Binder design against Helicobacter BioV: the interface, residue by residue

The target was the pimelyl-ACP methyl ester esterase BioV from Helicobacter, an enzyme of biotin synthesis. The structures and the binding outcomes below are all computed; nothing here was measured.

Target sequence: MKKFPNFFSGFCFQNEGVLFEHLANLQMPYSFSGFSYGSILAFRATLQSLKNHQRVQKLNLFSPAFFQNQSPAFLRMQILGYKQNPQNYIKKFLDLCHFNHQNFLKIGTLEELQDLLYFQWNPKDLEWLVAQGVEIEVFLGAKDQVICAESVRRFFTPFAQIRIYANHSHCLQDIRA

Starting binder, 73 residues: KEKIILPTKPGEYTVKIGKKPSKLKVKRISENELSYEASDEVLSAIMSFLQGKEVDIPDDPKEKKAKPTVILN

Co-folded model of the target and the binder:
């Protein structure tokens, strides 16, 4: 199994780094990469590395989890839906991802879901990363049904290069049959 | 609702959002990549277009049909 030690997996995903290697060099020295929830984890790892006086050159964010554009009611509804029936919630989530390859899936926890839904991306933190020389790149599918790609584009544009894939899902895969 | 076709030829264009003119700069980065540089209002319109309609990139007889990648700056 090909391994990407600086790649962080998304909610309900495992070992999916190989699915993104055609978009960016996941083995680049001094880099962190993450998919969805894994983007938050990669960002935190970048902050921690910089605070430990380690160089970070590149941060790749694949369809970053971003829900600060949503109402509190929407967020509470997501948590309640998971609590009522975790397996059904996860199944619906994976339907929105247009993804069903079992080898890349695991059961995401309520704790992970709470973390990703309530996380607040802060412009000051991103500004600081850029000031430290970190190149930030954000990859988005225009057909993403999990996050609002336009909200992510607007938020990250001051700090990052934004790549939009016109016919791609949350998993950055072509949804045209 | 009105649908538009994005310019795919490199160059500088004047576009209107409502009655307000704005500039749009288009560059080809690679075979399958176009870079659009514009105001936030124009970039939002481009995003709306992508989400409601595929970007039409004219076929080159030598090219395979490619899934366009759009750089929004």
């Amino acid at each position: 199994m090909k391994k990407f030690p600086n790649f962080f997996s998304g909610f309900c995903f495992q070992n999916e780094g190989v699915l993104f290697e055609h978009l960016a060099n996941l083995q680049m020295p001094y880099s962190f990469s993450g998919f969805s929830y894994g983007s938050i984890l990669a960002f935190r790892a970048t902050l921690q590395s910089l605070k430990n006086h380690q160089r970070v050159q590149k941060l790749n964010l694949f369809s970053p989890a971003f829900f600060q554009n949503q109402s509190p009611a929407f967020l509470r509804m997501q948590i309640l839906g998971y609590k009522q029936n975790p397996q059904n919630y996860i199944k619906k989530f994976l339907d929105l991802c247009h993804f069903n390859h079992q080898n890349f899936l695991k059961i995401g926890t309520l704790e992970e879901l709470q973390d990703l839904l309530y996380f607040q991306w802060n412009p000051k933190d991103l500004e600081w990363l850029v000031a430290q020389g970190v190149e930030i790149e954000v990859f988005l599918g225009a057909k993403d049904q999990v996050i609002c790609a336009e909200s992510v584009r607007r938020f990250f544009t001051p700090f990052a290069q934004i790549r939009i894939y016109a016919n791609h899902s949350h998993c950055l895969q072509d949804i045209r049959a | 609702k009105e649908k538009i076709i994005l310019p795919t030829k490199p160059g500088e264009y004047t576009v209107k959002i409502g009655k307000k003119p704005s500039k749009l700069k288009v560059k080809r980065i690679s075979e399958n990549e176009l870079s659009y540089e514009a105001s936030d209002e124009v970039l939002s319109a481009i995003m709306s277009f992508l989400q409601g309609k595929e970007v039409d990139i004219p076929d080159d007889p030598k090219e395979k049909k490619a899934k366009p990648t759009v750089i929004l700056n």

The starting design was modelled with two of its elements against the target, helix 1 and strand 4. The helix lay near target residues A142 to R154. Its D40 formed salt bridges with R153 and R154, S44 hydrogen-bonded to E150 and R153, and M47 packed on A149, E150 and I164. Strand 4 ran beside the target strand Q161 to Y165, with V70 and the neighboring L72 pairing backbone to backbone with I164 and I162. At the edges, E33 on strand 3 formed a salt bridge with target R163, while E54 and K67 reached R176 and D174. The parent sequence, below, means the best-ranked design so far, which at first was this one.

Step 1. The substitution was E to Q at position 33, on strand 3. Basically, it was predicted to push binding downward, by a plain margin, and the parent sequence stayed as it was. E33 had formed a salt bridge with target R163. Q33 hydrogen-bonded to H22 and H168 instead, in a shifted pose where L50 and V70 lost contacts with I164. Glutamine carries no charge, so losing the attraction to R163 probably contributed.

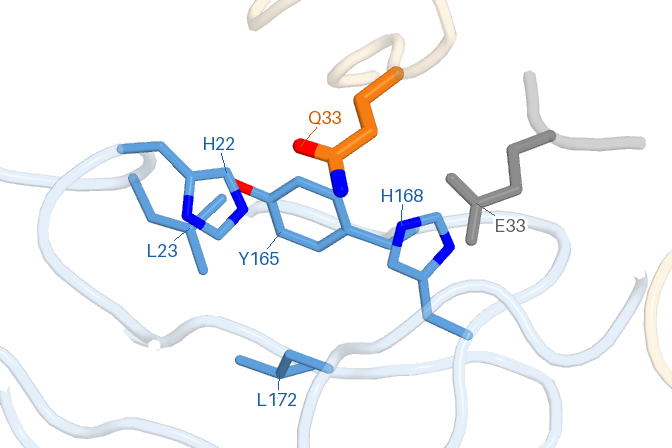
E33Q with target residues H22, L23, Y165, H168 and L172; the old side chain is gray, the new one orange and the target blue, with the old binder laid onto the new pose. Here and below, any dashes link polar atoms that lie close in one sampled model; the text goes by what most predictions agree on, which may be fewer bonds.

Step 2. The substitution was P to V at position 68, on strand 4. In the P68V variant, the interaction with the target was strengthened by a large predicted margin, and V68 was carried forward. P68 had only grazed I164 and A166, whereas V68 packed on R153 and I162. The pose shifted, and new backbone hydrogen bonds joined T69 to I162 and I164, and I71 to I164. Some packing by L50, Q51 and T69 was given up. Proline lacks the backbone NH that strand pairing uses, so valine likely suits this strand better.

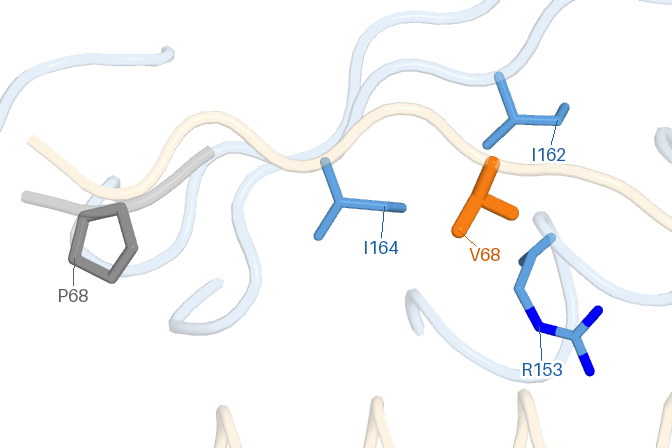
P68V with target residues R153, I162 and I164, the old binder laid onto the new pose.

Step 3. Two substitutions came together on strand 4, V to I at position 68 and T to I at position 69. The predicted change in binding was a plain increase, and both isoleucines joined the parent sequence. I68 kept the packing on R153 and I162 and added I164. I69 kept its backbone hydrogen bonds with I162 and I164 and its packing on R163, and added Q161. The larger nonpolar side chains probably cover more of the target strand, though the pair cannot be separated.

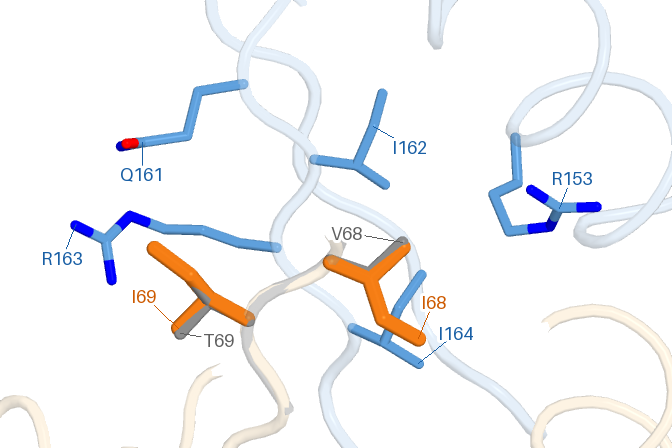
V68I and T69I with target residues R153, Q161, I162, R163 and I164.

Step 4. The substitutions were M to F at position 47, on helix 1, and I to V at position 69, on strand 4. Of the two, the parent sequence and this variant, the better predicted binder was the parent, by a plain margin, and it was kept. F47 held M47's packing on A149, E150, R153 and I164 and added A142. V69 kept the backbone hydrogen bonds and R163 but lost Q161. The smaller valine may account for part of the drop; the contacts at position 47 do not explain it.

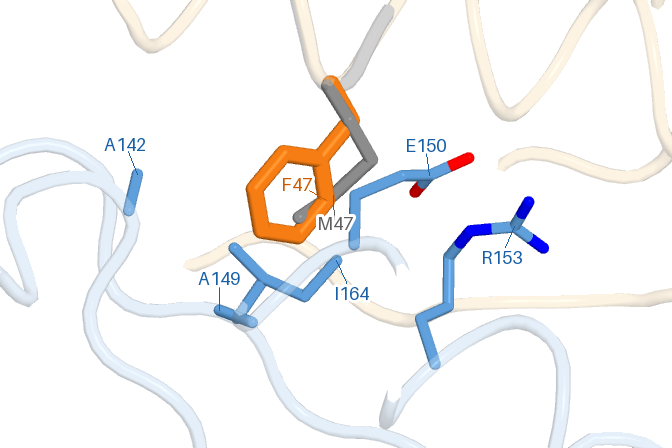
M47F with target residues A142, A149, E150, R153 and I164.

Step 5. The substitution was L to F at position 43, on helix 1. Basically, it was predicted to push binding sharply downward, and L43 was retained. L43 had lightly touched R153, and F43 packed on it more fully. Elsewhere, S44 lost its hydrogen bond to R153 and I68 its packing on I164. The likeliest reading is that the bulky ring crowds its neighbors around R153.

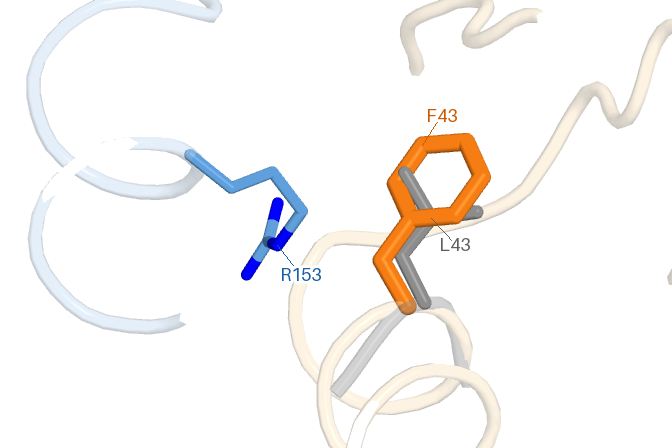
L43F with target residue R153.

Step 6. The substitutions were L to F at position 50, on helix 1, and L to V at position 72, in the loop after strand 4. In this double variant, the interaction with the target was weakened by a plain predicted margin, and neither change was kept. F50 preserved the backbone hydrogen bond to K143 and the packing on A142, and gained I164 and A166. V72 lost the light touch L72 had on A166 and N167. That loss is small, and the contacts do not really explain the result.

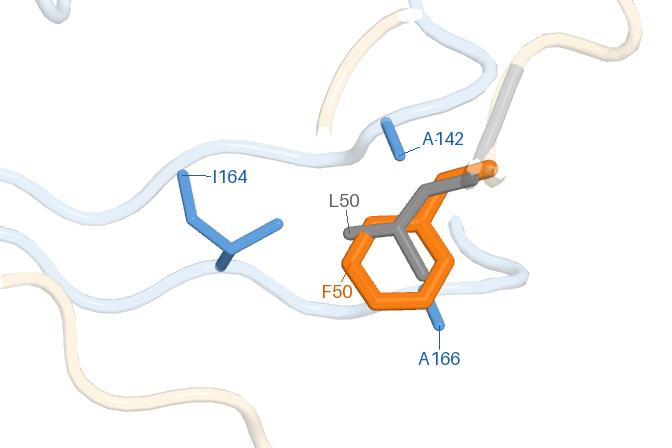
L50F with target residues A142, I164 and A166.

Step 7. The substitutions were L to A at position 43, on helix 1, and K to D at position 65, in the loop before strand 4. The predicted change in binding was a plain increase, and both entered the parent sequence. A43 packed on R153, which L43 had only brushed. Position 65 touched nothing before or after. Elsewhere, P58 came to pack on R154 and the backbone of D60 to hydrogen-bond to it, while I68 lost I164. Alanine's small size probably fits beside R153, in keeping with step 5, but the share owed to D65 is unknown.

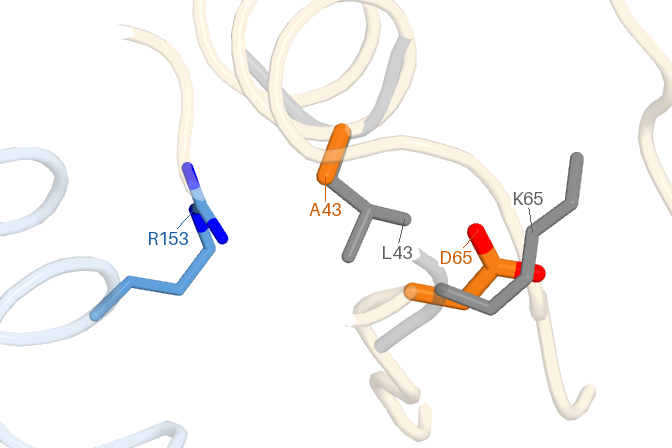
L43A and K65D with target residue R153.

Step 8. The substitutions were M to L at position 47, on helix 1, and I to L at position 71, on strand 4. Of the two, the parent sequence and this variant, the better predicted binder was the parent, by a large margin, and it stood. L47 exchanged R153 for A142 and kept A149, E150 and I164. I71 had paired through its backbone with I164 and A166 and packed on Y165; L71 only grazed I164. P58 and D60 also let go of R154. The lost strand pairing is the most likely cause, though the two changes were not tested apart.

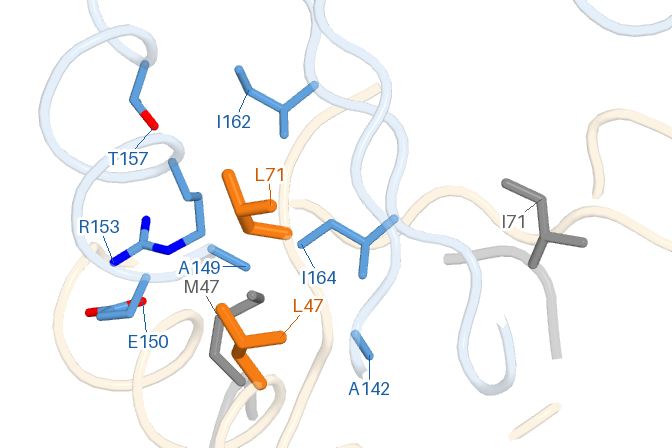
M47L and I71L with target residues A142, A149, E150, R153, T157, I162 and I164.

Step 9. The substitutions were S to Y at position 48, on helix 1, and D to K at position 59, in a loop. Basically, the pair was predicted to push binding nowhere, and the parent sequence was unchanged. S48 had no contact, and Y48 merely brushed E150. Position 59 was free of the target in both versions. The side chain of Q51 lost its hydrogen bond to the backbone of A142, with no net effect predicted. Both sites probably lie too far out to matter much.

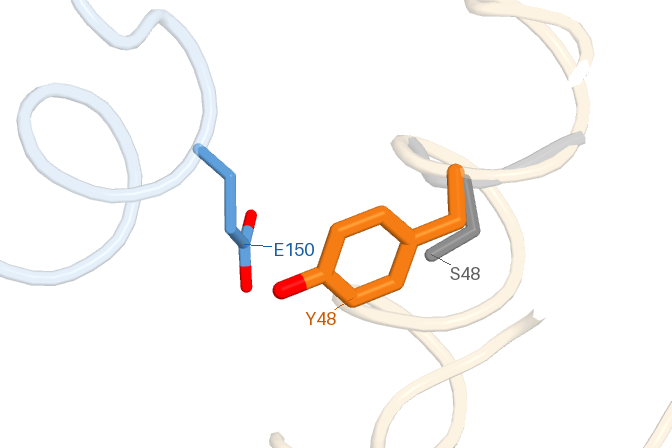
S48Y with target residue E150.

Step 10. The substitutions were P to E at position 58 and D to V at position 60, both in the loop ahead of strand 4. In this double variant, the interaction with the target was weakened by a large predicted margin, and the parent sequence was kept. P58 had packed on R154, and the backbone of D60 had hydrogen-bonded to it. E58 and V60 touched nothing, and L72 lost its backbone hydrogen bond to N167. Replacing an acid with nonpolar valine near the basic R154 may have hurt, but the pair hides which change mattered.

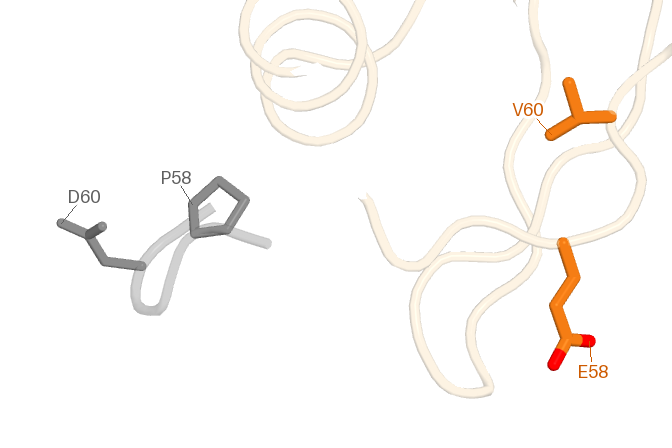
P58E and D60V, the old binder laid onto the new pose, with no target residue close enough to be drawn.

Step 11. The substitutions were I to E at position 5, in a loop, and Q to M at position 51, on helix 1. The predicted change in binding was none, and the parent sequence stayed. Position 5 was clear of the target throughout. Q51 had packed on A142 and hydrogen-bonded to its backbone; M51 lost that bond but packed on A142, A149 and E150. The backbone bond from D60 to R154 also disappeared. Methionine's added nonpolar contact may have offset the lost polar one.

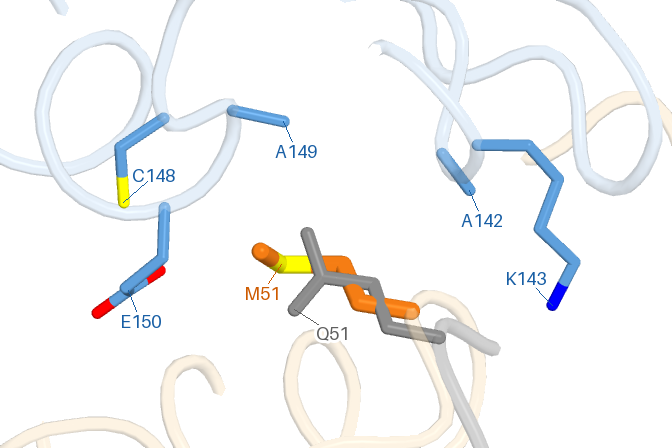
Q51M with target residues A142, K143, C148, A149 and E150.

Step 12. The substitutions were Q to F at position 51, on helix 1, and P to G at position 58, in the loop. Of the two, the parent sequence and this variant, the better predicted binder was the parent, by a large margin, and it was retained. F51 gave up both contacts with A142 and packed on K143 instead. G58 no longer reached R154, and D60 lost its backbone bond there. Phenylalanine is bulky and cannot replace the hydrogen bond, but glycine's part in the drop remains open.

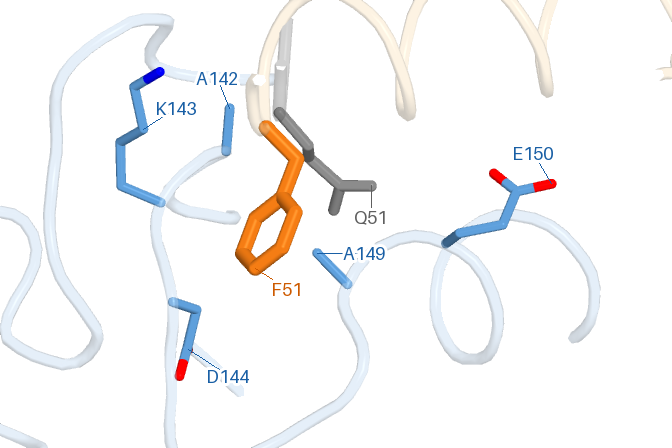
Q51F with target residues A142, K143, D144, A149 and E150.

Step 13. The substitutions were A to T at position 66 and I to W at position 69, both on strand 4. Basically, the pair was predicted to push binding far downward, and the parent sequence held. A66 had lightly touched R153 and T157; T66 did not. I69 had packed on Q161 and R163 and paired with I162 and I164, and W69 kept none of this. Contacts from P58, D60 and L72 went too. Tryptophan is probably too large for this place in the strand.

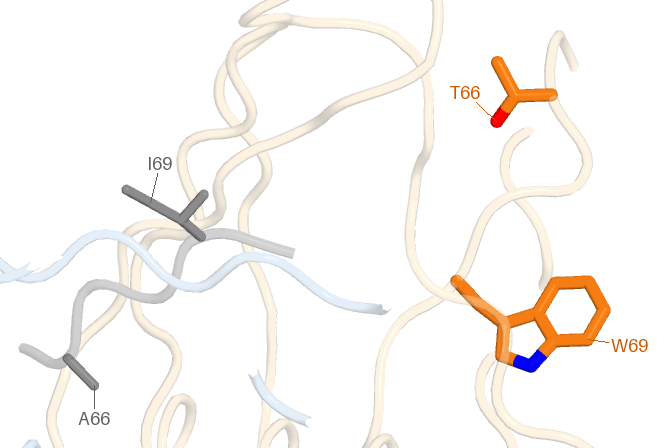
A66T and I69W, the old binder laid onto the new pose, with no target residue close enough to be drawn.

Step 14. The substitutions were D to N at position 60, in the loop, and K to F at position 67, on strand 4. In this double variant, the interaction with the target was weakened by a plain predicted margin, and neither change was adopted. N60 lost the backbone hydrogen bond to R154, and Q51 its packing on A142. K67 and F67 alike only skimmed I162. The D60 bond also vanished in step 11 without a predicted penalty, so its loss alone is a poor explanation.

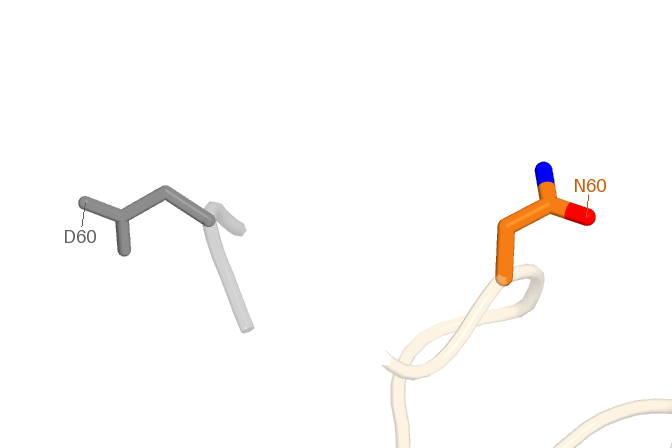
D60N, the old binder laid onto the new pose, with no target residue close enough to be drawn.

Step 15. The substitutions were A to G at position 66 and I to T at position 69, both on strand 4. The predicted change in binding was a large decrease, and A66 and I69 remained. T69 kept the backbone hydrogen bonds with I162 and I164 and the packing on R163, but lost Q161. G66 still grazed T157 but not R153. I68 regained I164, while P58 and D60 lost R154. Threonine is smaller and more polar than isoleucine, which probably counts against it here.

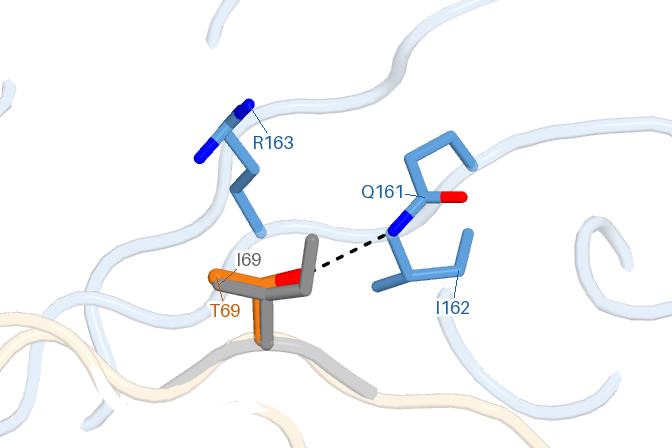
I69T with target residues Q161, I162 and R163.

Step 16. The substitutions were S to G at position 44, on helix 1, and I to N at position 71, on strand 4. Of the two, the parent sequence and this variant, the better predicted binder was neither, and the parent was kept. S44 had hydrogen-bonded to E150 and R153, which G44 only grazed. N71 kept the backbone pairing with I164 and A166 and the packing on Y165. M47 and L50 gained A142, while L72 lost N167. The preserved strand pairing may explain why so polar a change at position 71 was tolerated.

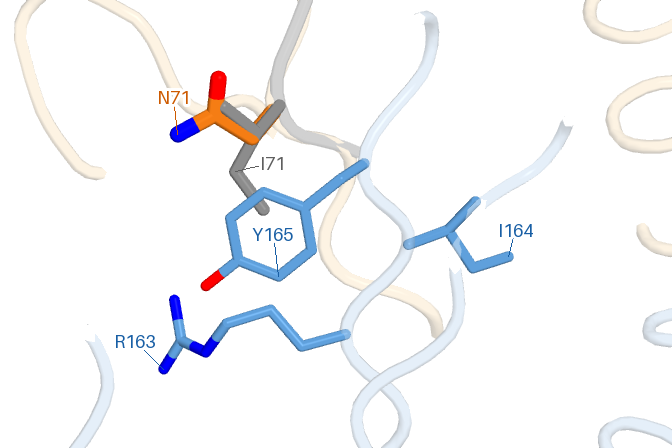
I71N with target residues R163, I164 and Y165.

Step 17. The substitutions were D to A at position 40 and S to N at position 44, both on helix 1. Basically, the pair was predicted to push binding far downward, and the parent sequence stayed. D40 had formed salt bridges with R153 and R154; A40 touched nothing. N44 kept the hydrogen bond to R153 but not the one to E150. Q51 and D60 also lost hydrogen bonds. Removing a negative charge opposite two arginines is the likely main cause.

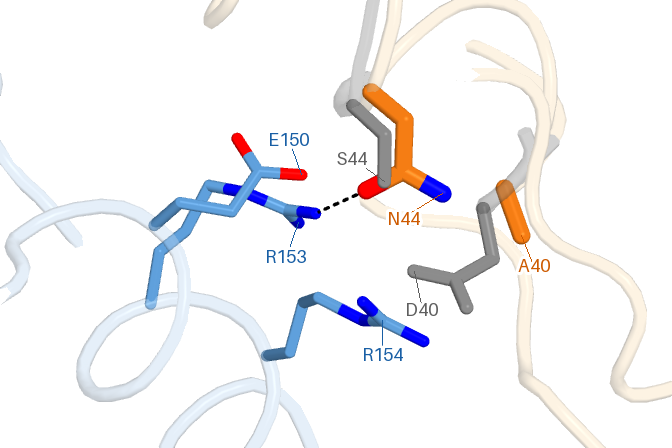
D40A and S44N with target residues E150, R153 and R154.

Step 18. The substitutions were D to N at position 40 and L to I at position 50, both on helix 1. In this double variant, the interaction with the target was weakened by a large predicted margin, and the parent sequence was kept. N40 hydrogen-bonded to R153 but had no salt bridge with either arginine. I50 kept the backbone bond to K143 and added packing on A166. S44 gained R154, while P58 and D60 lost it. Asparagine matches aspartate in size but not charge, so charge again seems to matter.

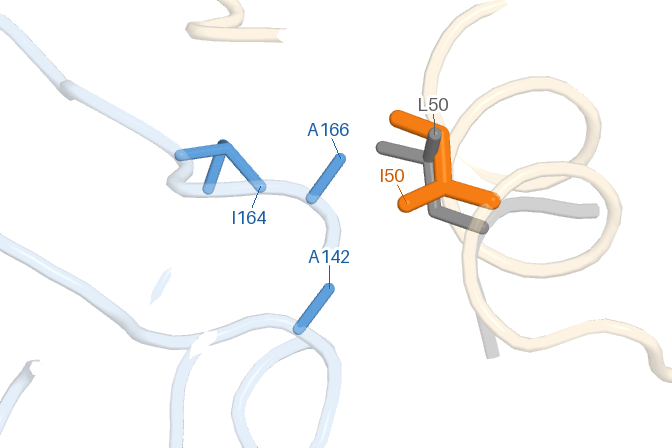
L50I with target residues A142, I164 and A166.

The best-ranked design was therefore the one from step 7, carrying L43A, K65D, P68I and T69I relative to the start. It was predicted to bind far better than the starting design, with a confidently modelled interface.

Final binder: KEKIILPTKPGEYTVKIGKKPSKLKVKRISENELSYEASDEVASAIMSFLQGKEVDIPDDPKEKDAKIIVILN

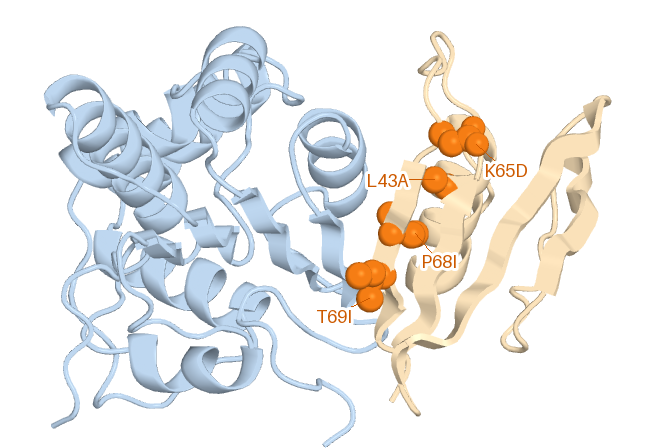
The whole final complex, with the target pale blue, the binder pale orange and the side chains that differ from the start as orange spheres.

What this target wants, as far as the predictions go, is a nonpolar strand flanked by acids. On strand 4, positions 68 and 69 carry much of the interface against Q161 to I164. The predictions favor a branched nonpolar side chain at both, with isoleucine the best seen, and disfavor proline at 68. At 69, valine, threonine and tryptophan all appeared in lower-ranked variants, each alongside another change. Position 71 seems to serve mainly through its backbone: asparagine kept the pairing and the rank, while leucine, tested together with M47L, lost both.

The target's arginines call for negative charge. E33 facing R163 was favored over glutamine in a clean single test, and D40 facing R153 and R154 over alanine and asparagine, though each of those had a companion change. Beside R153, position 43 should be small: phenylalanine was clearly disfavored, and alanine was favored in a pair.

On the rest of the helix, M47 and L50 are best left alone, since every replacement came in a lower-ranked pair, even where contacts were gained. Position 51 appears to accept glutamine or methionine, with phenylalanine doubtful. P58 and D60 are also safer kept, although their contacts with R154 came and went without always changing the predicted outcome. Positions 5, 48 and 59 look permissive and offer little to gain.